A tyrosine ring on a strand stands out in this site on ketopantoate hydroxymethyltransferase from Bacillota, the target of an antibody Fv. All structures and outcomes here are computed predictions, not measurements.

Target, possibly one domain of the protein: MIPITFLEDVADYVDGRITKVVLNGYYEITDFDVKQVREGIINMEYKVHNGAVPLITLIELRDSSNNVISSNNVYVPITTDTIITQTIRVKEG

Starting Fv: VH: QVQLVESGGGVVQPGRSLRLSCAASGFTFSSYTMHWVRQAPGKGLEWVALIYLNPSNKYYADSVKGRFTISRDNSKNTVYLQVNTLRAEDTALYYCARFDGVKSGDKKVALDYWGQGTLVTVSS VL: QSVLTQPPSVSAAPGQMVTISCSGSSSLFAFPFVSWYQHLPGTAPKLLIYDNNKRLSGIPDRFSGSKSGTSVTLGITGLQTGDEADYYCGTQDLINNSWVFGGGTKLTVL

A model of the two together, with the target as the first chain:
Amino acid sequence: MIPITFLEDVADYVDGRITKVVLNGYYEITDFDVKQVREGIINMEYKVHNGAVPLITLIELRDSSNNVISSNNVYVPITTDTIITQTIRVKEG
Amino acid sequence: QVQLVESGGGVVQPGRSLRLSCAASGFTFSSYTMHWVRQAPGKGLEWVALIYLNPSNKYYADSVKGRFTISRDNSKNTVYLQVNTLRAEDTALYYCARFDGVKSGDKKVALDYWGQGTLVTVSS
Amino acid sequence: QSVLTQPPSVSAAPGQMVTISCSGSSSLFAFPFVSWYQHLPGTAPKLLIYDNNKRLSGIPDRFSGSKSGTSVTLGITGLQTGDEADYYCGTQDLINNSWVFGGGTKLTVL
């Protein structure tokens, strides 16, 4: 059993490692509107402007060395300026 | 200097298998999506497969789906193509290529470096 | 079905100009990043143009690209005999999570 204070420290570490979002393998976003840890949950919010990509099929969270921290296949058409909200919960096993 | 060197081609009978390898050097291999592209004799370039930075995220052309498996070993800077259940139409020169999609401000979204290819011949 | 269509061949004399078209469906070109490749026999394919009209560093300015609607064009001016090659357009197909090449165009310099 891992103490909850340590799970919160792990969440802080993961949050510190995430420095960018990469859409579809090529479109990079480094400017987050929200990026914070609360109660062991990493909350992220960022904007995809209309015209940046017409369809999102892959969202990666990466560190500054381009290591992939999280990878999700999605299907999100972008027809207007769109706010993407992501959460990551650190939990035991 | 970016280098991609394919190997593992040869002459095989229909229904057999080969494992193609592409050894990469001169760049941070783990930061790039990798592709396999083939060219049959007298034909054009045909995209075969891709593998993203996360090795579990991979996609195939319909013509090879279910028979070919792409994989990568980032510790060895190598991308692989396992070619199973080979058919005469799989005879081709197989290239590996690097996808340059994530660069600071300059999004090429292109296959910017290619190897010289490895030849697979499927004949009885 | 993701298809990029190119003329099978084009030809012109040394010093002249040629254009090579590449066209596809509107859904394919909703993702507007087309690249052009030169393939000389016995060599690896070579990236010339990316992002429809941007020349890779080291590519002569007599190679150019343009995009209009669902069609992109490679232009080659001041043709040289060394330009004889196969030329391919390519693009990412986001809907099918794949890559697509055109059928290729053989350039002959007469």
């Amino acid at each position: 059993m891992i103490p909850i204070t340590f799970l919160e420290d792990v969440a802080d570490y993961v949050d510190g490692r995430i420095t960018k979002v990469v859409l579809n393998g090529y479109y990079e976003i480094t400017d987050f509107d929200v990026k914070q840890v609360r109660e062991g949950i990493i909350n992220m919010e960022y904007k995809v402007h209309n015209g940046a990509v017409p369809l999102i099929t892959l969202i990666e969270l990466r560190d500054s060395s381009n290591n992939v921290i999280s990878s999700n296949n999605v299907y999100v058409p972008i027809t207007t300026d769109t706010i993407i909200t992501q959460t990551i919960r650190v939990k035991e096993g | 200097q970016v280098q991609l060197v394919e190997s593992g081609g040869g002459v095989v009978q229909p229904g057999r298998s080969l494992r193609l390898s592409c050894a990469a050097s001169g760049f941070t291999f783990s930061s790039y999506t990798m592709h396999w592209v083939r060219q049959a004799p007298g034909k054009g370039l045909e995209w075969v497969a891709l593998i993203y930075l996360n090795p579990s995220n991979k996609y195939y052309a319909d013509s090879v789906k279910g028979r070919f498996t792409i994989s990568r070993d980032n510790s060895k800077n190598t991308v692989y193509l396992q070619v199973n259940t080979l058919r005469a139409e799989d005879t081709a020169l197989y290239y590996c290529a690097r996808f340059d999609g994530v660069k600071s401000g300059d999004k090429k979204v292109a296959l910017d470096y290619w190897g010289q290819g490895t030849l697979v011949t499927v004949s009885s | 079905q993701s298809v990029l269509t190119q003329p099978p061949s084009v030809s012109a004399a040394p010093g002249q100009m040629v254009t090579i078209s590449c066209s596809g469906s509107s859904s394919l070109f909703a993702f507007p990043f087309v690249s052009w490749y030169q393939h000389l026999p016995g060599t690896a394919p070579k990236l010339l143009i990316y992002d429809n009209n941007k020349r890779l560093s080291g590519i002569p300015d007599r190679f150019s690209g343009s995009k209009s609607g669902t069609s992109v064009t490679l232009g080659i001016t001041g043709l040289q005999t060394g330009d004889e090659a196969d030329y391919y357009c390519g693009t990412q197909d986001l809907i099918n999570n794949s890559w697509v090449f055109g059928g290729g165009t053989k350039l002959t310099v007469l």

HC and LC mark the antibody's heavy and light chains, each numbered sequentially, and residues without either label are the target's. The tyrosine, Tyr26, starts out against HC Val102, HC Val109, LC Phe33 and LC Gln92. Each candidate mutates the incumbent, the best design so far, and is compared with it.

## Candidate 1

What happens with LC F33L and LC L94K?

Result: The pair is predicted to be very harmful. LC Phe33 packs against Tyr26 and LC Leu94 against Asn24, but the candidate has no reliable pose. Losing the ring or adding the charge could be responsible.

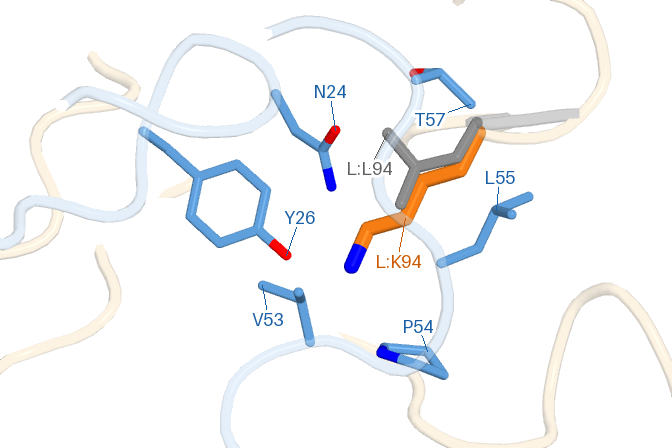
LC L94K, overlaid on the earlier pose near Asn24 and Leu55, with the old side chain gray, the new one orange and target residues blue. These views use one predicted model apiece and draw its polar contacts as dashes; the text counts only contacts that most of the models share.

## Candidate 2

How does LC N97H, in CDR-L3, fare?

Result: It is predicted to be helpful and joins the incumbent. Asparagine's hydrogen bond to Thr57 gives way to histidine packing, while the LC Leu94 backbone gains a hydrogen bond to Thr57. The ring may seat the loop better.

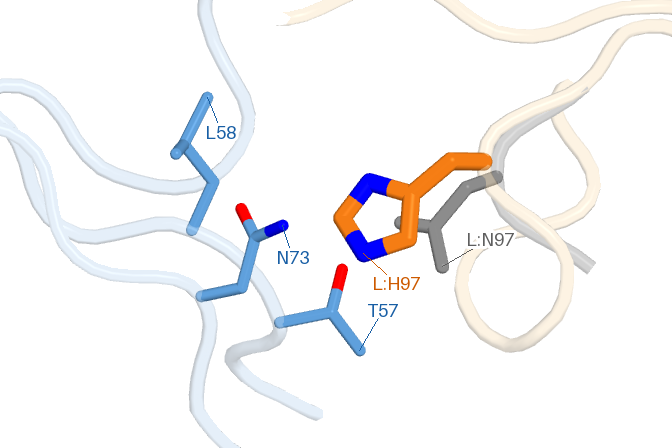
LC N97H beside Thr57, Leu58 and Asn73.

## Candidate 3

What follows from HC L53I with LC L94I?

Result: These swaps are predicted to be severely harmful. HC Ile53 retains leucine's contacts with Arg62 and Val68. LC Ile94 keeps the backbone bond to Thr57 but trades Asn24 for Leu55. Such modest shifts hardly explain the loss.

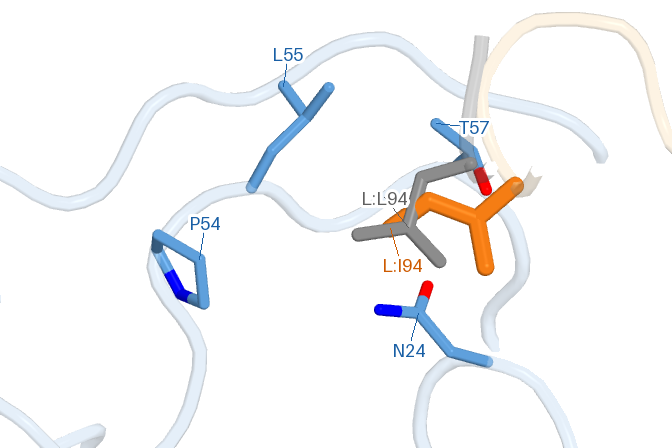
LC L94I near Asn24, Leu55 and Thr57.

## Candidate 4

How do LC F31N and LC I95Y compare?

Result: The prediction is that they are harmful. LC Asn31 grazes Tyr26, where phenylalanine had no stable contact. LC Tyr95 keeps isoleucine's contact with Leu55 and adds Tyr75, so the contacts offer no clear cause.

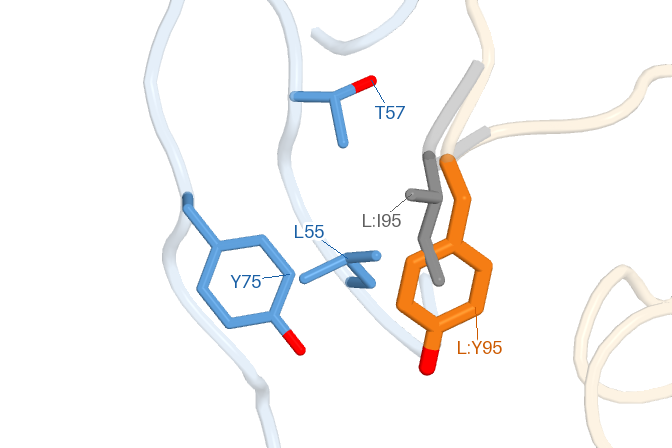
LC I95Y with Leu55, Thr57 and Tyr75.

## Candidate 5

What does HC L53D do in CDR-H2?

Result: It is predicted to be highly harmful. Leucine lies against Arg62 and Val68, whereas aspartate yields no dependable pose. Despite the nearby positive charge, this spot seems to need a well-fitting nonpolar group.

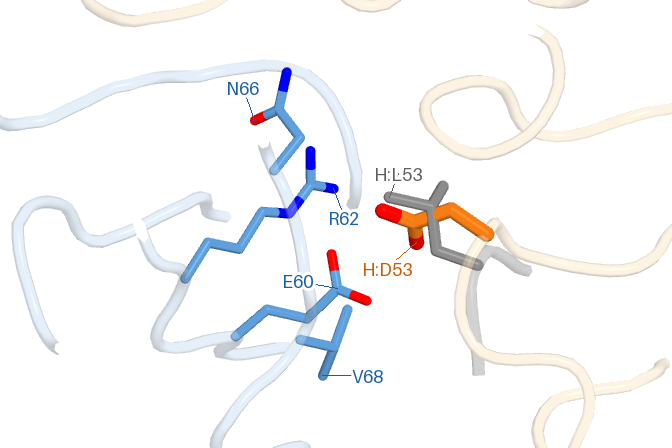
HC L53D, overlaid on the earlier pose near Glu60, Arg62 and Val68.

## Candidate 6

What if CDR-H3 takes HC F99K and HC K107F?

Result: This exchange is predicted to be harmful. HC Lys99 loses phenylalanine's faint contact with Gly25 and Tyr26. HC Phe107 keeps lysine's contact with Tyr27 and reaches Tyr26, which LC Phe33 leaves. The new ring may displace a better partner.

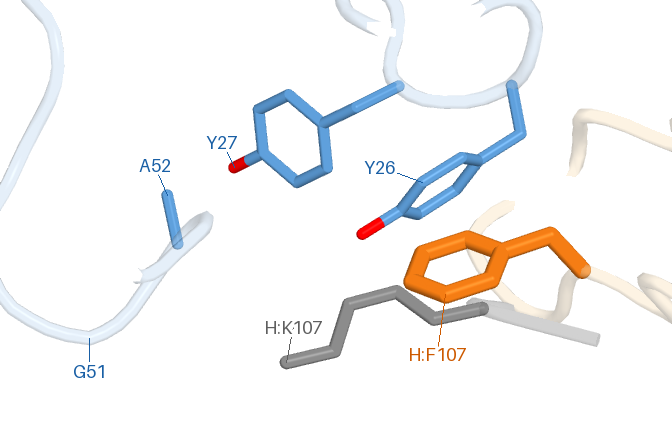
HC K107F beside Tyr26 and Tyr27.

## Candidate 7

Where do HC G101L and LC I95S lead?

Result: Together they are predicted to be harmful. HC Leu101, like glycine, only brushes the target, and little LC Ser95 gives up firm packing against Leu55. HC Asn57 also loses its hydrogen bond to Asn73, and HC Val102 leaves Glu28.

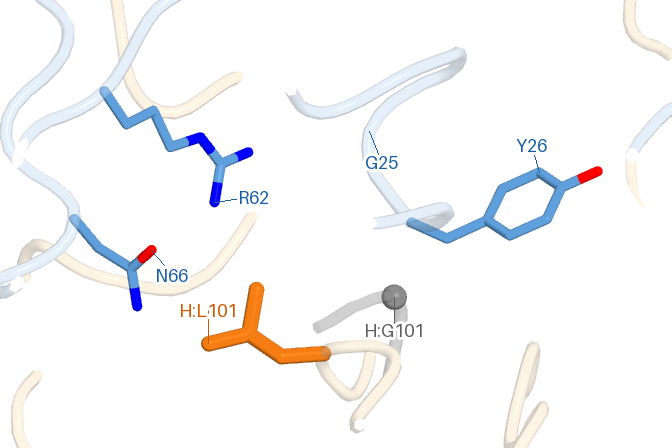
HC G101L near Gly25, Arg62 and Asn66.

## Candidate 8

What about HC G101I alone?

Result: Isoleucine is predicted to be very harmful. Where glycine skims Gly25 and Tyr26, it presses against Gly25 and forms a backbone-to-backbone hydrogen bond with Tyr26, while LC Gln92 loses its bond to the Asn24 backbone. CDR-H3 may need glycine's smallness or flexibility.

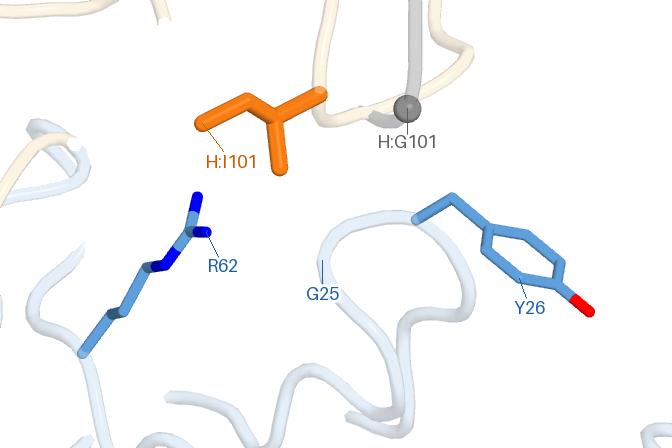
HC G101I with Gly25, Tyr26 and Arg62.

## Candidate 9

What is the effect of HC F99G?

Result: It is predicted to be severely harmful. Phenylalanine scarcely meets Gly25 and Tyr26, yet glycine leaves no trustworthy pose. A large side chain here may support the shape of CDR-H3.

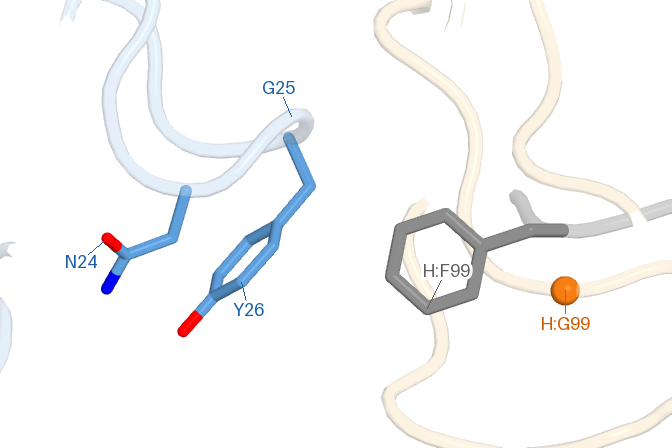
HC F99G near Asn24, Gly25 and Tyr26.

## Candidate 10

How do HC N57M and HC V109F perform?

Result: The combination is predicted to be highly harmful. HC Met57 replaces a hydrogen bond to Asn73 with packing against Leu58, Ser71 and Asn73. HC Phe109 meets Tyr26 as valine does, and LC Gln92 loses its bond to Asn24. Lost polar pairing or crowding could contribute.

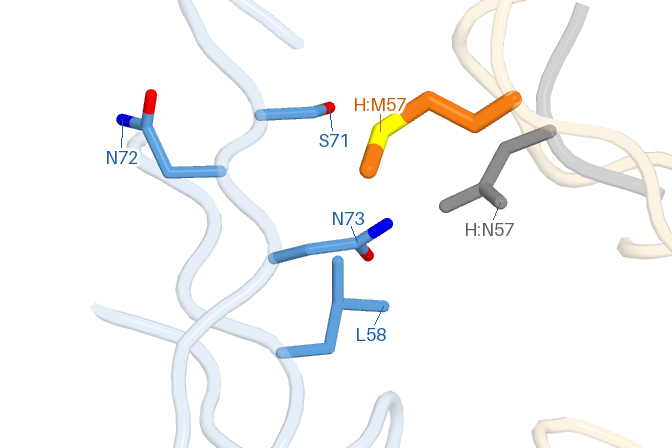
HC N57M beside Leu58, Ser71 and Asn73.

## Candidate 11

What comes of HC V102T, in CDR-H3?

Result: The mutation is predicted to be very harmful. Valine rests against Glu28, but threonine only grazes Gly25, Tyr26 and Glu28. Their shapes are similar, so trading a methyl for a hydroxyl probably costs nonpolar packing.

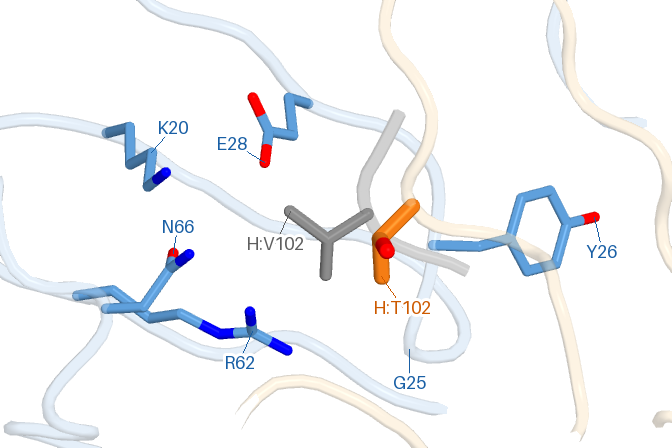
HC V102T near Gly25, Tyr26 and Glu28.

## Candidate 12

How does HC N57L turn out?

Result: Leucine is predicted to be severely harmful, and no convincing pose emerges. Like methionine, it lacks the amide that hydrogen-bonds to Asn73, suggesting that this position needs a polar partner for the target.

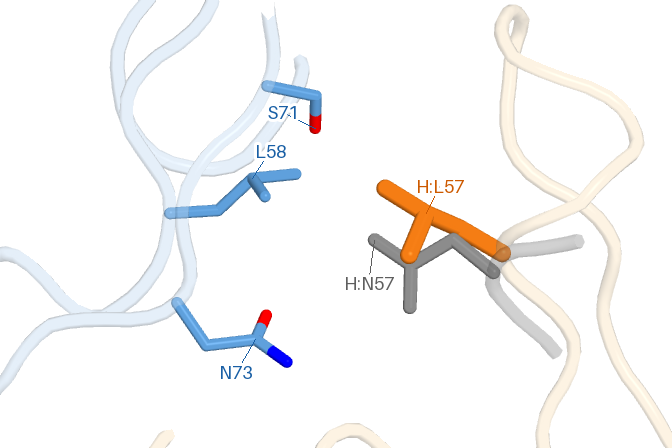
HC N57L with Leu58, Ser71 and Asn73.

## Candidate 13

What do HC G101R and LC I95K bring?

Result: They are predicted to be harmful. Unlike glycine, HC Arg101 packs against Val22 and Tyr26, hydrogen-bonds to the Gly25 backbone and forms a salt bridge with Glu28. However, it sits near the similarly charged Arg62, HC Val102 leaves Glu28, and LC Lys95 loses isoleucine's close contact with Leu55. These costs may outweigh the gains.

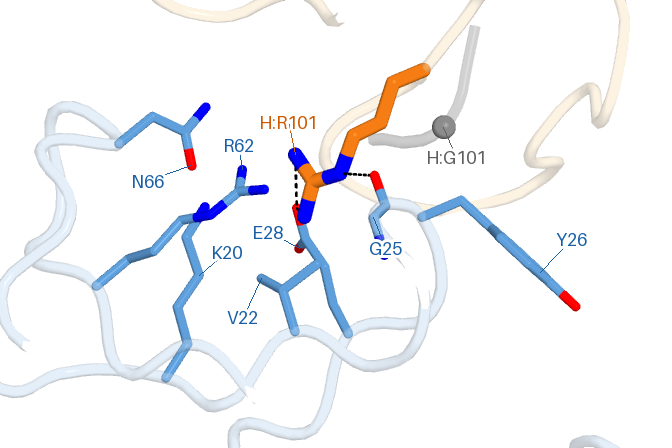
HC G101R among Val22, Tyr26, Glu28 and Arg62.

## Candidate 14

What changes with HC N54Q and HC F99R?

Result: The pair is predicted to be harmless, without displacing the incumbent. HC Gln54 brushes Val68 and Ser71 as asparagine does. HC Arg99 skims Asn24 as well as Gly25 and Tyr26, perhaps preserving phenylalanine's bulk. LC Gln92 loses its Asn24 bond, so that loss alone need not be costly.

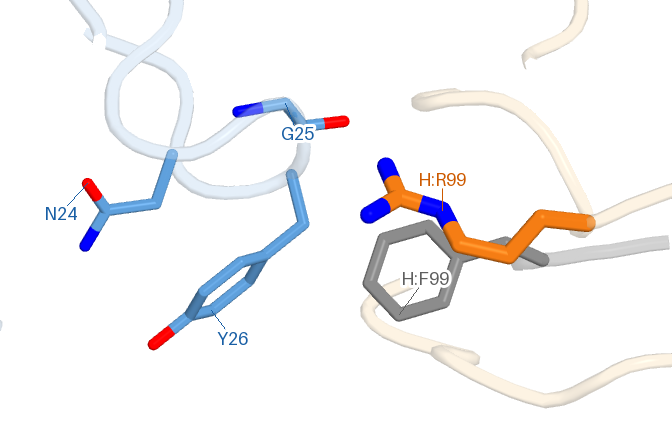
HC F99R near Asn24, Gly25 and Tyr26.

## Candidate 15

What if CDR-H2 takes HC N54M and HC Y59H?

Result: The pair is predicted to be very helpful and is carried forward. HC Met54 turns a glancing contact into packing against Val68, Ser70 and Ser71, while HC His59 gives up tyrosine's hydrogen bond to Asn73. HC Ser31 gains a hydrogen bond to the Asn66 backbone, HC Asn57 gains one to Ser71, and LC His97 reaches Asn73. Flexible, nonpolar methionine plausibly suits this strand, but neither mutation is tested alone.

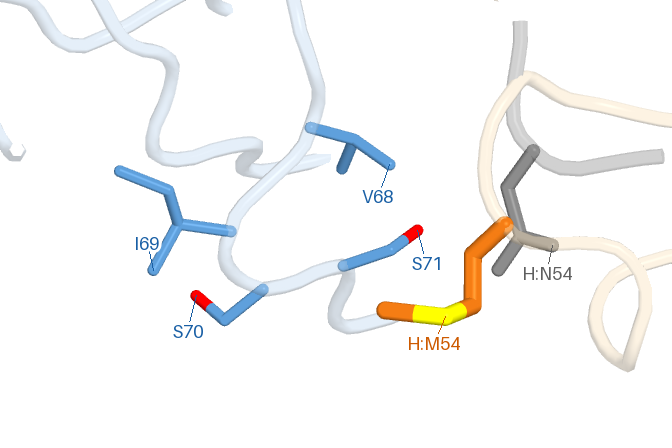
HC N54M beside Val68, Ser70 and Ser71.

## Candidate 16

How do HC L53W and LC P32M fare?

Result: They are predicted to be highly harmful. HC Trp53 keeps Val68 but loses Arg62, and LC Met32 loses proline's faint contact with Tyr26. LC Phe31 gains Pro54, but HC Met54 leaves Val68 and Ser70, and HC Ser31 loses a bond to the Ser65 backbone. Tryptophan may be too bulky here.

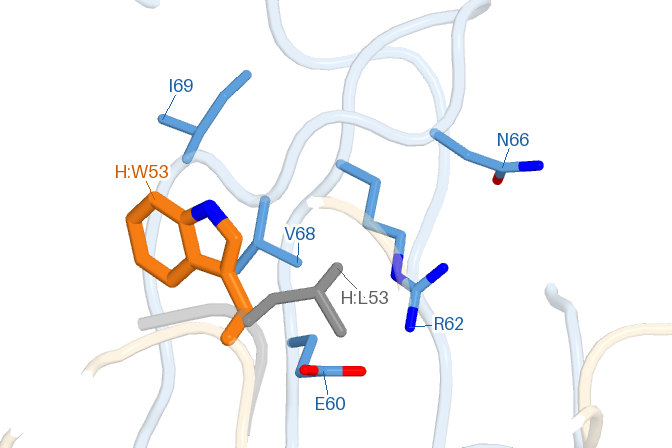
HC L53W near Arg62, Asn66 and Val68.

## What the predictions favor

The best design is candidate 15, carrying LC N97H, HC N54M and HC Y59H. It has a confidently modelled interface and is predicted to be far better than the start.

Final Fv: VH: QVQLVESGGGVVQPGRSLRLSCAASGFTFSSYTMHWVRQAPGKGLEWVALIYLMPSNKHYADSVKGRFTISRDNSKNTVYLQVNTLRAEDTALYYCARFDGVKSGDKKVALDYWGQGTLVTVSS VL: QSVLTQPPSVSAAPGQMVTISCSGSSSLFAFPFVSWYQHLPGTAPKLLIYDNNKRLSGIPDRFSGSKSGTSVTLGITGLQTGDEADYYCGTQDLINHSWVFGGGTKLTVL

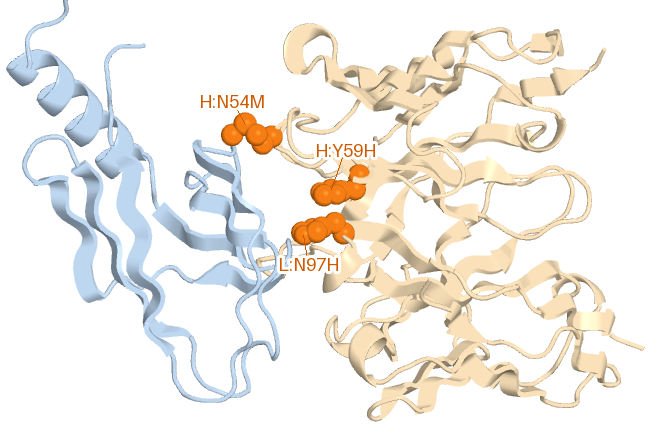
The final complex, with the target pale blue, the binder pale orange and side chains that differ from the start as orange spheres.

The predictions favor nonpolar packing around Tyr26, supplied by LC Phe31, LC Phe33 and HC Val109, with HC Val102 against Val22 and Glu28. In CDR-H2, they favor HC Tyr52 on Leu58, HC Leu53 on Arg62 and Val68, and flexible HC Met54 along the neighboring strand, accompanied by HC His59. In CDR-L3, aliphatic LC Leu94 and LC Ile95 cover Asn24 and Leu55.

Polar partners complete the fit. HC Asn57 bonds to Ser71 and Asn73, HC Ser31 to the Ser65 and Asn66 backbone, and the ring-bearing LC His97 and the LC Leu94 backbone to Thr57.

The predictions argue against enlarging HC Gly101, removing the side chain at HC 99, putting a nonpolar residue at HC 57, or placing aspartate at HC 53 or threonine at HC 102. Extra contacts alone are a poor guide, especially when they disturb existing packing.